Mutating a minibinder against a Neisseria DUF2846 protein

The target is a DUF2846 domain-containing protein from Neisseria: MKKYLFVCMLFPLALTACQSSSPRFVHLEQPEYNHGKLYIYRPHNYKNAKVVYEVYAGDIKIGHIHNGHHIHKDLPFGIHKVHLKNAQTSLNVPLRIDEIKCLRLTFNEQQQPVLQKMLYEQCKVDILSTKSSI

The starting minibinder is: LLRILRRIQRMLTRRRERLERQLERAERNGESEETIVTILQKLAIVRNMEKANARMIFRVLEAA

Here is the predicted structure of the unmutated complex.
Amino acid sequence: MKKYLFVCMLFPLALTACQSSSPRFVHLEQPEYNHGKLYIYRPHNYKNAKVVYEVYAGDIKIGHIHNGHHIHKDLPFGIHKVHLKNAQTSLNVPLRIDEIKCLRLTFNEQQQPVLQKMLYEQCKVDILSTKSSI
Amino acid sequence: LLRILRRIQRMLTRRRERLERQLERAERNGESEETIVTILQKLAIVRNMEKANARMIFRVLEAA
């Protein structure tokens, strides 16, 4: 009796979790104390579409950025060397306390990944067409 | 008390905004990492004071 009750309760929760896997970009909240927040987004592009890039800020792993996705991380204020582990790409990024800063990952004519600092207002528009990476 | 705290708040906000403009200029002009880190540290101090003073204003208003 009780065993079946637990199973029934778990099934609805699992379905709810799967259905709520949509991007959650509404969380432009304050970063942690003495931190800023860095977003990195990668617009949909067939160039290197299957390649996944692992992104770091210095020694801090930010995450993996897939085609048409975005990631984010709370980082201490300071200058961060944002770089791709599996490419030559790097960019020095000053991050203010409480700042939300955005980078765009695109590809140059040589099909090499490039990181570019984006204005916050442009980022808010662009990132809506991307999905959150877990 | 509230009048003084609000005056302090405006002064802190203006200082933070000046430092933010200074940082923008330093980045645009390609100034040294030492200069940029110094500005970031000053911003952290002023922003933390700004938030602390805002919390004091809130506590005064809540107690009223």

Every structure and every change in binding described here is computed rather than measured.

Q: Does putting glutamate in place of the binder's Ala44 and glutamine in place of Arg47 compromise recognition of the target?

A: Yes, predicted recognition is badly compromised. In the binder's second helix, Ala44 rests against target Phe77 and Ile97, while Arg47 lies on Ile97 and forms a salt bridge with target Asp98. The mutant has no reliable docked position. A charge on a greasy patch and a lost salt bridge could each be responsible.

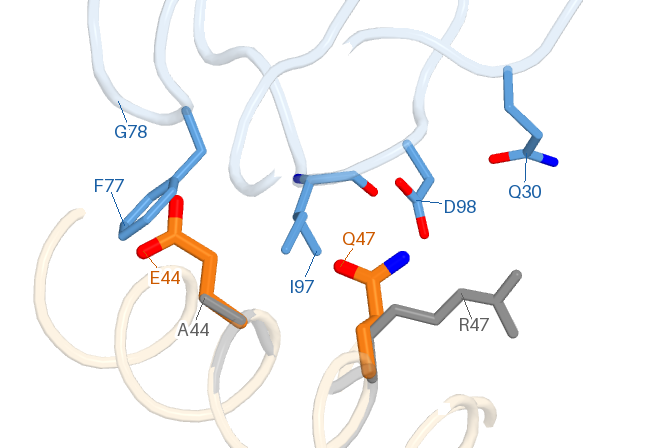
Glu44 and Gln47 overlaid on the parent's pose near target Phe77, Ile97 and Asp98, with old side chains gray, new ones orange and target residues blue. Throughout, dashed lines are the polar contacts of just the one model drawn; the text follows the consensus of the predictions, so the two can differ.

Q: Could isoleucine in place of Glu33, with phenylalanine in place of Leu40, boost binding?

A: No, predicted binding falls steeply. Binder Glu33 touches target Ile79 and hydrogen-bonds to Asn92, and binder Leu40 fits against target Gly78 and Arg96. No convincing complex forms. Isoleucine cannot make that hydrogen bond, and the ring may be awkward at position 40.

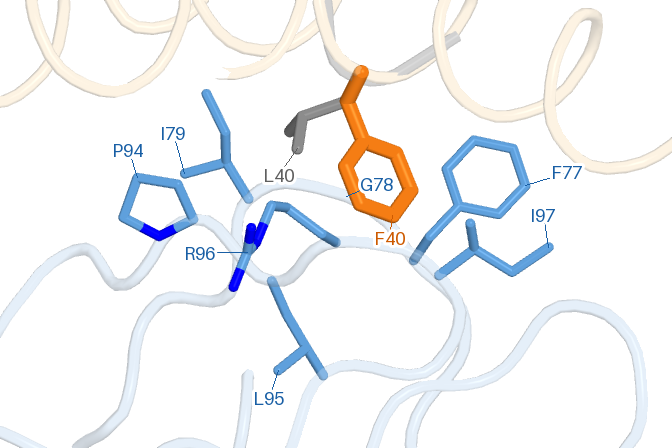
Phe40 overlaid on the parent's pose near target Gly78 and Arg96.

Q: What happens to affinity with aspartate in place of Glu33 and isoleucine in place of Asn48?

A: Predicted affinity falls. Asp33 still touches target Ile79 but no longer bonds to Asn92. Ile48 trades a hydrogen bond with target Asn34 for packing against Asn34 and Ile97. The added packing may not repay the lost bonds, and the parent sequence stays.

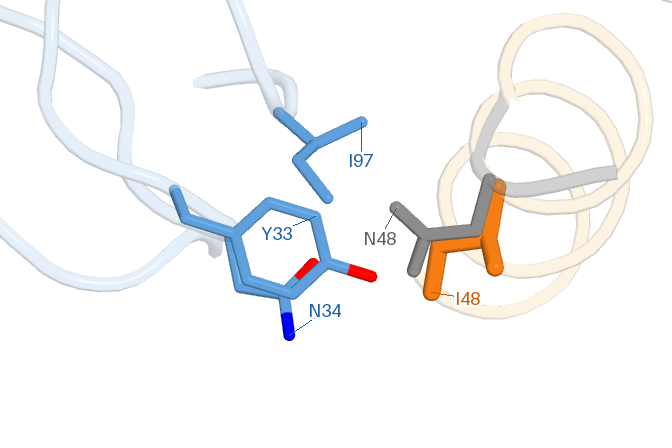
Isoleucine in place of Asn48, beside target Tyr33, Asn34 and Ile97.

Q: Does methionine in place of Glu33, with asparagine in place of Arg47, raise, lower or preserve binding?

A: It lowers predicted binding sharply, and the binder finds no clear placement. Methionine gives up the hydrogen bond to target Asn92, and short, neutral asparagine cannot form a salt bridge with target Asp98.

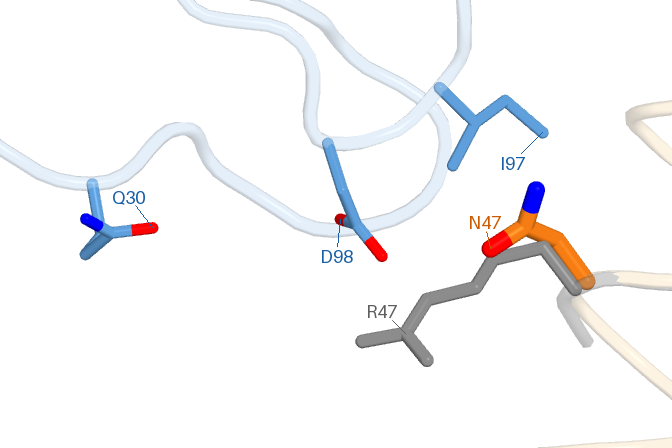
Asparagine in place of Arg47, near target Ile97 and Asp98.

Q: Does histidine in place of Ala44, with leucine in place of Arg47, improve binding, or is it a liability?

A: It is a severe predicted liability, with no dependable pose. Leucine could suit target Ile97 but offers Asp98 no charge, and histidine may crowd target Phe77. So far, removing the charge at 47 has always gone badly, though always alongside another mutation.

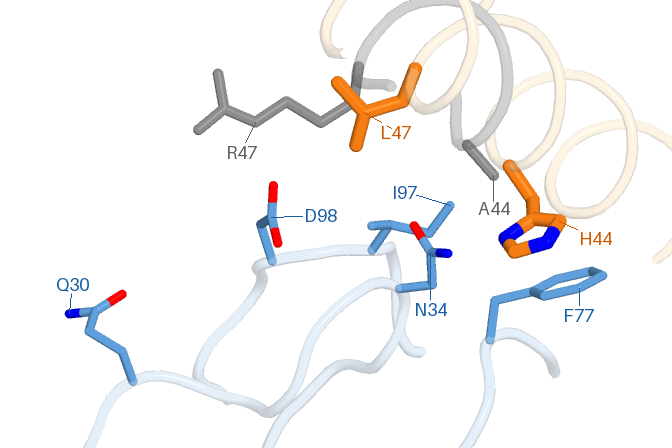
His44 and Leu47 near target Phe77, Ile97 and Asp98.

Q: So if I introduce valine in place of both Leu40 and Ala44, and phenylalanine in place of both Leu43 and Lys51, does binding go down?

A: Yes, it is predicted to drop a long way, and docking becomes uncertain. In the parent sequence, Leu40 and Leu43 lie against target Arg96, Ala44 meets Phe77 and Ile97, and Lys51 pairs with Asp98. The mutant reshapes this face and removes that charge pair, so no single cause stands out.

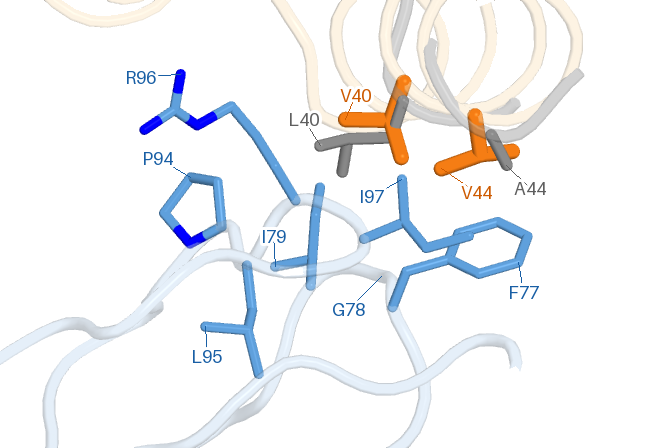
Val40 and Val44 overlaid on the parent's pose near target Phe77, Gly78, Arg96 and Ile97.

Q: Is recognition compromised by arginine in place of Glu20 and Lys42, methionine in place of Gln41 and threonine in place of Asn48?

A: Yes, predicted recognition suffers greatly, and no credible complex emerges. Glu20, in the binder's first helix, forms a salt bridge with target Arg96, so reversing its charge plausibly brings repulsion. Asn48's bond to target Asn34 is also at risk. Binder Gln41 only grazes target Phe77, and Lys42 has no lasting contact.

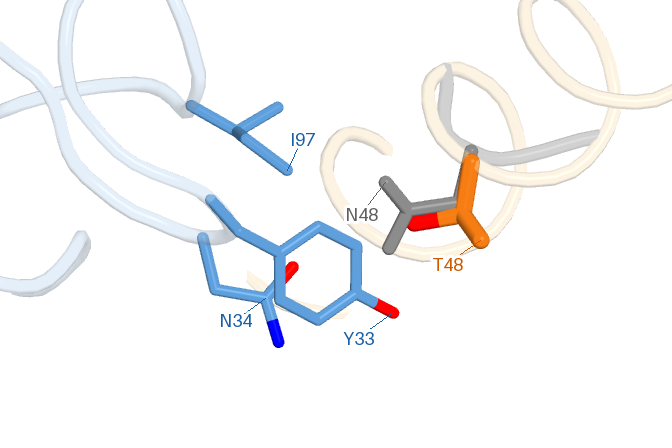
Thr48 overlaid on the parent's pose near target Tyr33, Asn34 and Ile97.

Q: Could alanine in place of Arg16, aspartate in place of Glu24 and Glu33, and lysine in place of Arg47 boost binding?

A: Yes, binding is predicted to improve, and this mutant becomes the parent sequence. Asp24 forms a salt bridge with target Arg96 that Glu24 did not, and binder Glu27 gains one too, although Glu20 loses its packing there. Lys47 stays on target Ile97 without the bridge to Asp98, Asp33 keeps Ile79 but not Asn92, and position 16 has no steady contact either way. The acids gathered around Arg96 may outweigh the losses, which show that neither lost bond is indispensable.

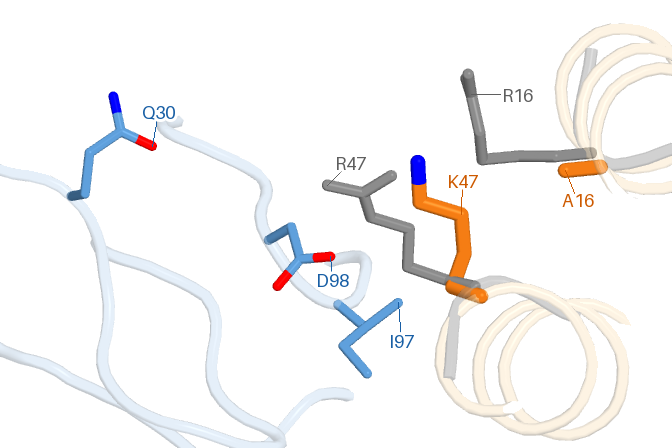
Lys47 and Ala16, with target Gln30, Ile97 and Asp98.

Q: What happens to affinity with tyrosine in place of Glu20, isoleucine in place of Asp24, arginine in place of Leu40 and serine in place of Lys51?

A: Predicted affinity plunges, with no settled pose. The mutations remove two acids paired with target Arg96, put a positive charge beside it, and take away the lysine paired with target Asp98. All work against the charge match.

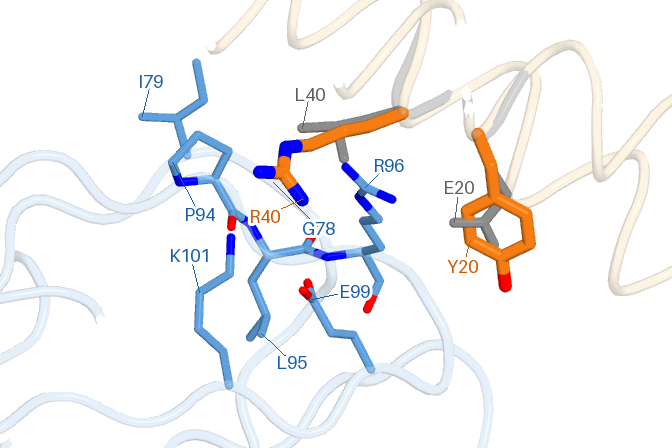
Arg40 and Tyr20 overlaid on the parent's pose near target Gly78, Arg96 and Glu99.

Q: Does phenylalanine in place of Leu40, with lysine in place of Leu43, raise, lower or preserve binding?

A: It lowers predicted binding greatly, leaving the binder's position unresolved. Both leucines sit against target Arg96. Lysine may repel that residue, and the bulkier ring may disturb the fit beside it.

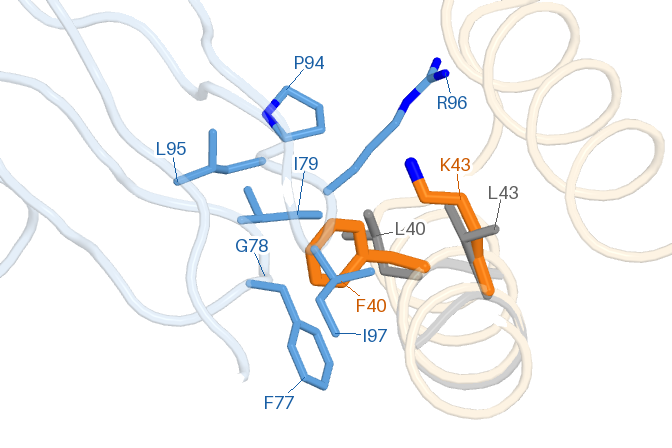
Phe40 and Lys43 overlaid on the parent's pose near target Gly78 and Arg96.

Q: Is methionine in place of Gln22, with histidine in place of Lys51, an improvement or a liability?

A: It is a large predicted liability. His51 swaps a salt bridge with target Asp98 for a hydrogen bond and packs against target Tyr33, while binder Lys47 picks up the bridge. Binder Glu20 loses its bridge to Arg96, and Asn48 its contact with Tyr33. Position 22 makes no steady contact before or after. These shifts do not readily explain so large a fall.

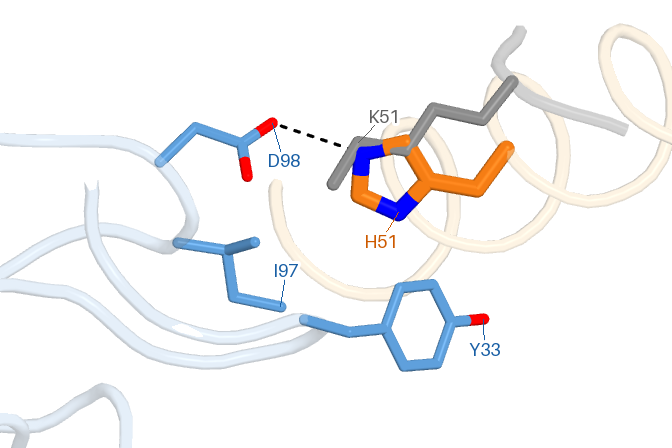
Histidine in place of Lys51, near target Tyr33, Ile97 and Asp98.

Q: So if I introduce leucine in place of Ile39 and histidine in place of both Leu43 and Lys51, does binding go down?

A: No, predicted binding goes up, and this becomes the parent sequence. His43 lies against target Arg96 as leucine did, and position 39 stays off the interface. His51 again meets target Tyr33 and Asp98, and Lys47 again bridges to Asp98. Binder Glu20 and Glu27 lose their bridges to Arg96, though Glu20 now packs on it. Since His51 behaves as in the previous mutant, the accompanying mutations probably make the difference, but the contacts do not show how.

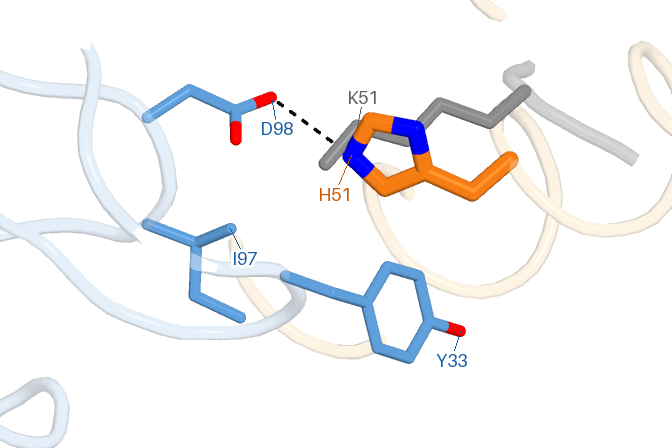
Histidine in place of Lys51, with target Tyr33, Ile97 and Asp98.

Q: Does aspartate in place of Glu20, with isoleucine in place of Asn48, compromise recognition?

A: No, predicted recognition improves, and both mutations join the parent sequence. Where Glu20 only packed against target Arg96, Asp20 makes a salt bridge and a backbone hydrogen bond with it. Binder Glu27 regains its bridge too. Asn48 had only been brushing the target, whereas Ile48 packs on Ile97, and binder His51 now touches and bonds to Asn34. Isoleucine may cost less here than earlier because Asn48 had no hydrogen bond left to lose.

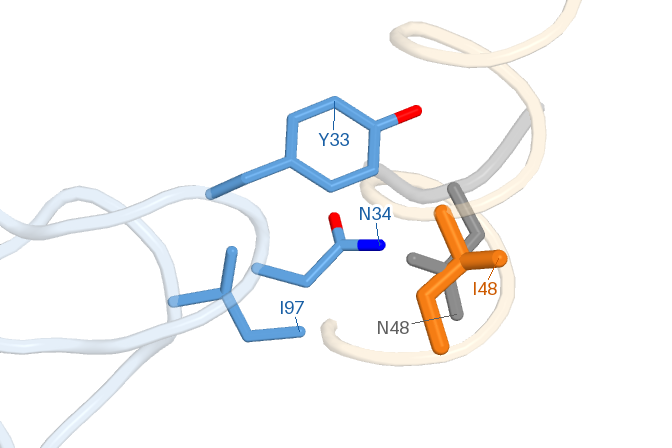
Isoleucine in place of Asn48, with target Tyr33, Asn34 and Ile97.

Q: Could alanine in place of Leu23, with phenylalanine in place of Leu40, boost binding?

A: No, predicted binding weakens. Ala23 still touches target Arg96, and Phe40 adds target Phe77, Pro94 and Leu95 to leucine's contacts. However, binder Ile36 leaves Pro94, Ile48 shifts from Ile97 to Asn34, His51 loses its bond to Asn34, and Asp24 approaches the like-charged target Glu99. The ring may gain its contacts by unsettling its neighbors.

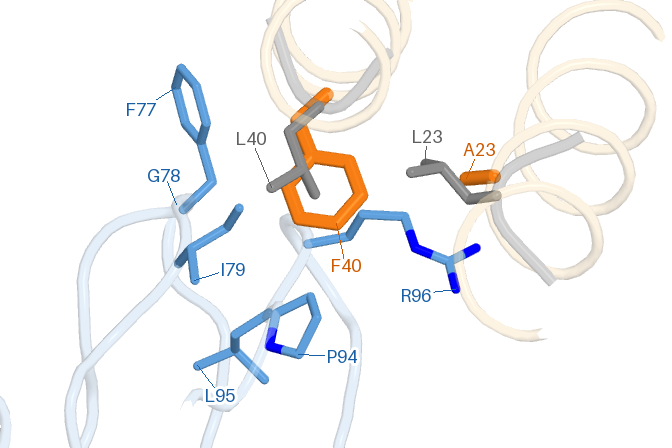
Phe40 and Ala23 near target Phe77, Gly78, Pro94, Leu95 and Arg96.

Q: What happens to affinity with proline in place of Asp24 and tyrosine in place of Leu40?

A: Predicted affinity falls sharply. Pro24 gives up the salt bridge to target Arg96, barely reaching it, and may distort the first helix. Tyr40 keeps Arg96 but exchanges target Gly78 for Pro94 and Leu95, while binder Glu27 loses its hold on Pro94 and Arg96.

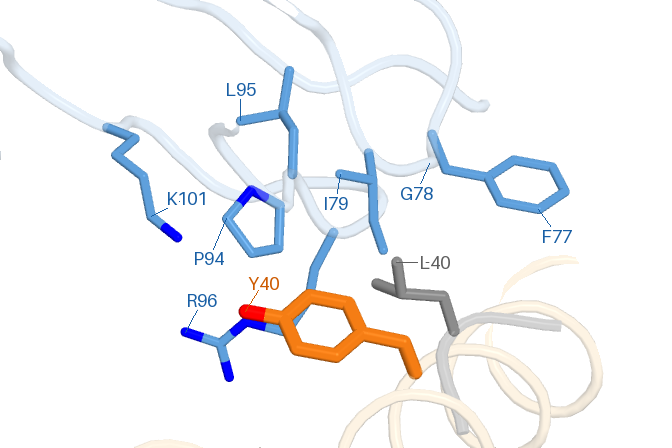
Tyrosine in place of Leu40, near target Gly78, Pro94, Leu95 and Arg96.

Q: Does arginine in place of Gln41, with glycine in place of Ala44, raise, lower or preserve binding?

A: It roughly preserves predicted binding, and the parent sequence is kept. Position 41 skims target Phe77 with either side chain, and Gly44 retains only slight contact with Phe77 and Ile97. Position 44 seems to tolerate shrinking better than growing.

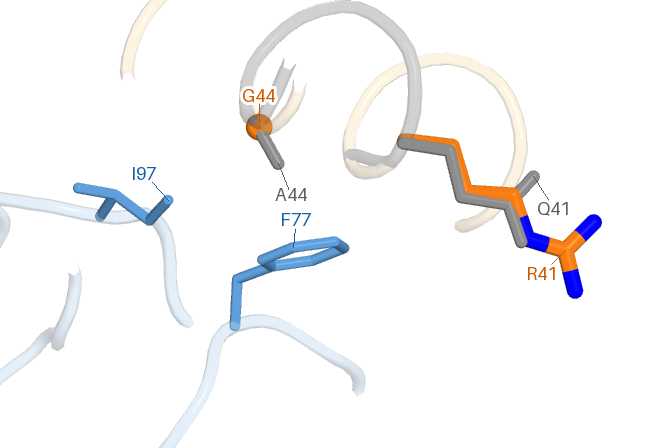
Gly44 and Arg41 near target Phe77 and Ile97.

The best design overall, with a confidently modelled interface and far better predicted binding than the start, is: LLRILRRIQRMLTRRAERLDRQLDRAERNGESDETIVTLLQKHAIVKIMEHANARMIFRVLEAA

It carries Ala16, Asp20, Asp24, Asp33, Leu39, His43, Lys47, Ile48 and His51.

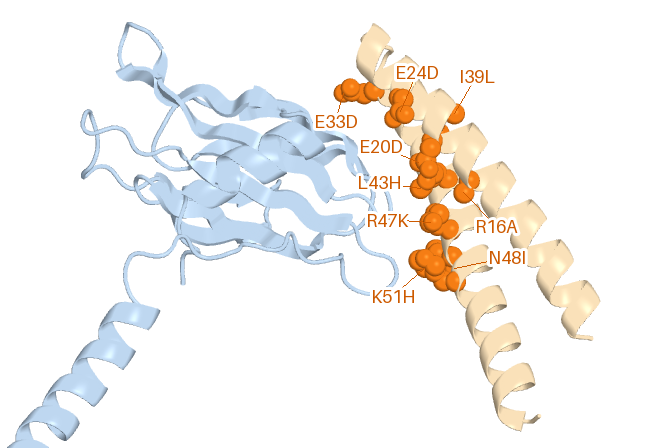
The whole final complex, with the target pale blue, the binder pale orange and side chains that differ from the start as orange spheres.

What does this target want from a binder? The predictions favor surrounding its Arg96 with acids from the first helix (Asp20, Asp24 and Glu27, which also pairs with target Lys101), with binder Leu23, Leu40 and His43 packed against it. Along the second helix, they favor Asp33, Ile36 and Val37 on target Ile79, a small residue at 44 facing Phe77 and Ile97, and a positive one at 47 beside Asp98. In the final context, Ile48 suits target Ile97, and His51 can pack on Tyr33 while hydrogen-bonding to Asn34 and Asp98.

The predictions disfavor new positive charges near target Arg96, losing the acids at 20 and 24, anything larger than alanine at 44, and neutral residues at 47. Every mutant that replaces Leu40 fares worse, even when it gains contacts. These preferences are inferred from mutations made in groups, and Asp33, Ile48 and His51 each appear in both better and worse mutants, so their value may depend on the rest of the sequence.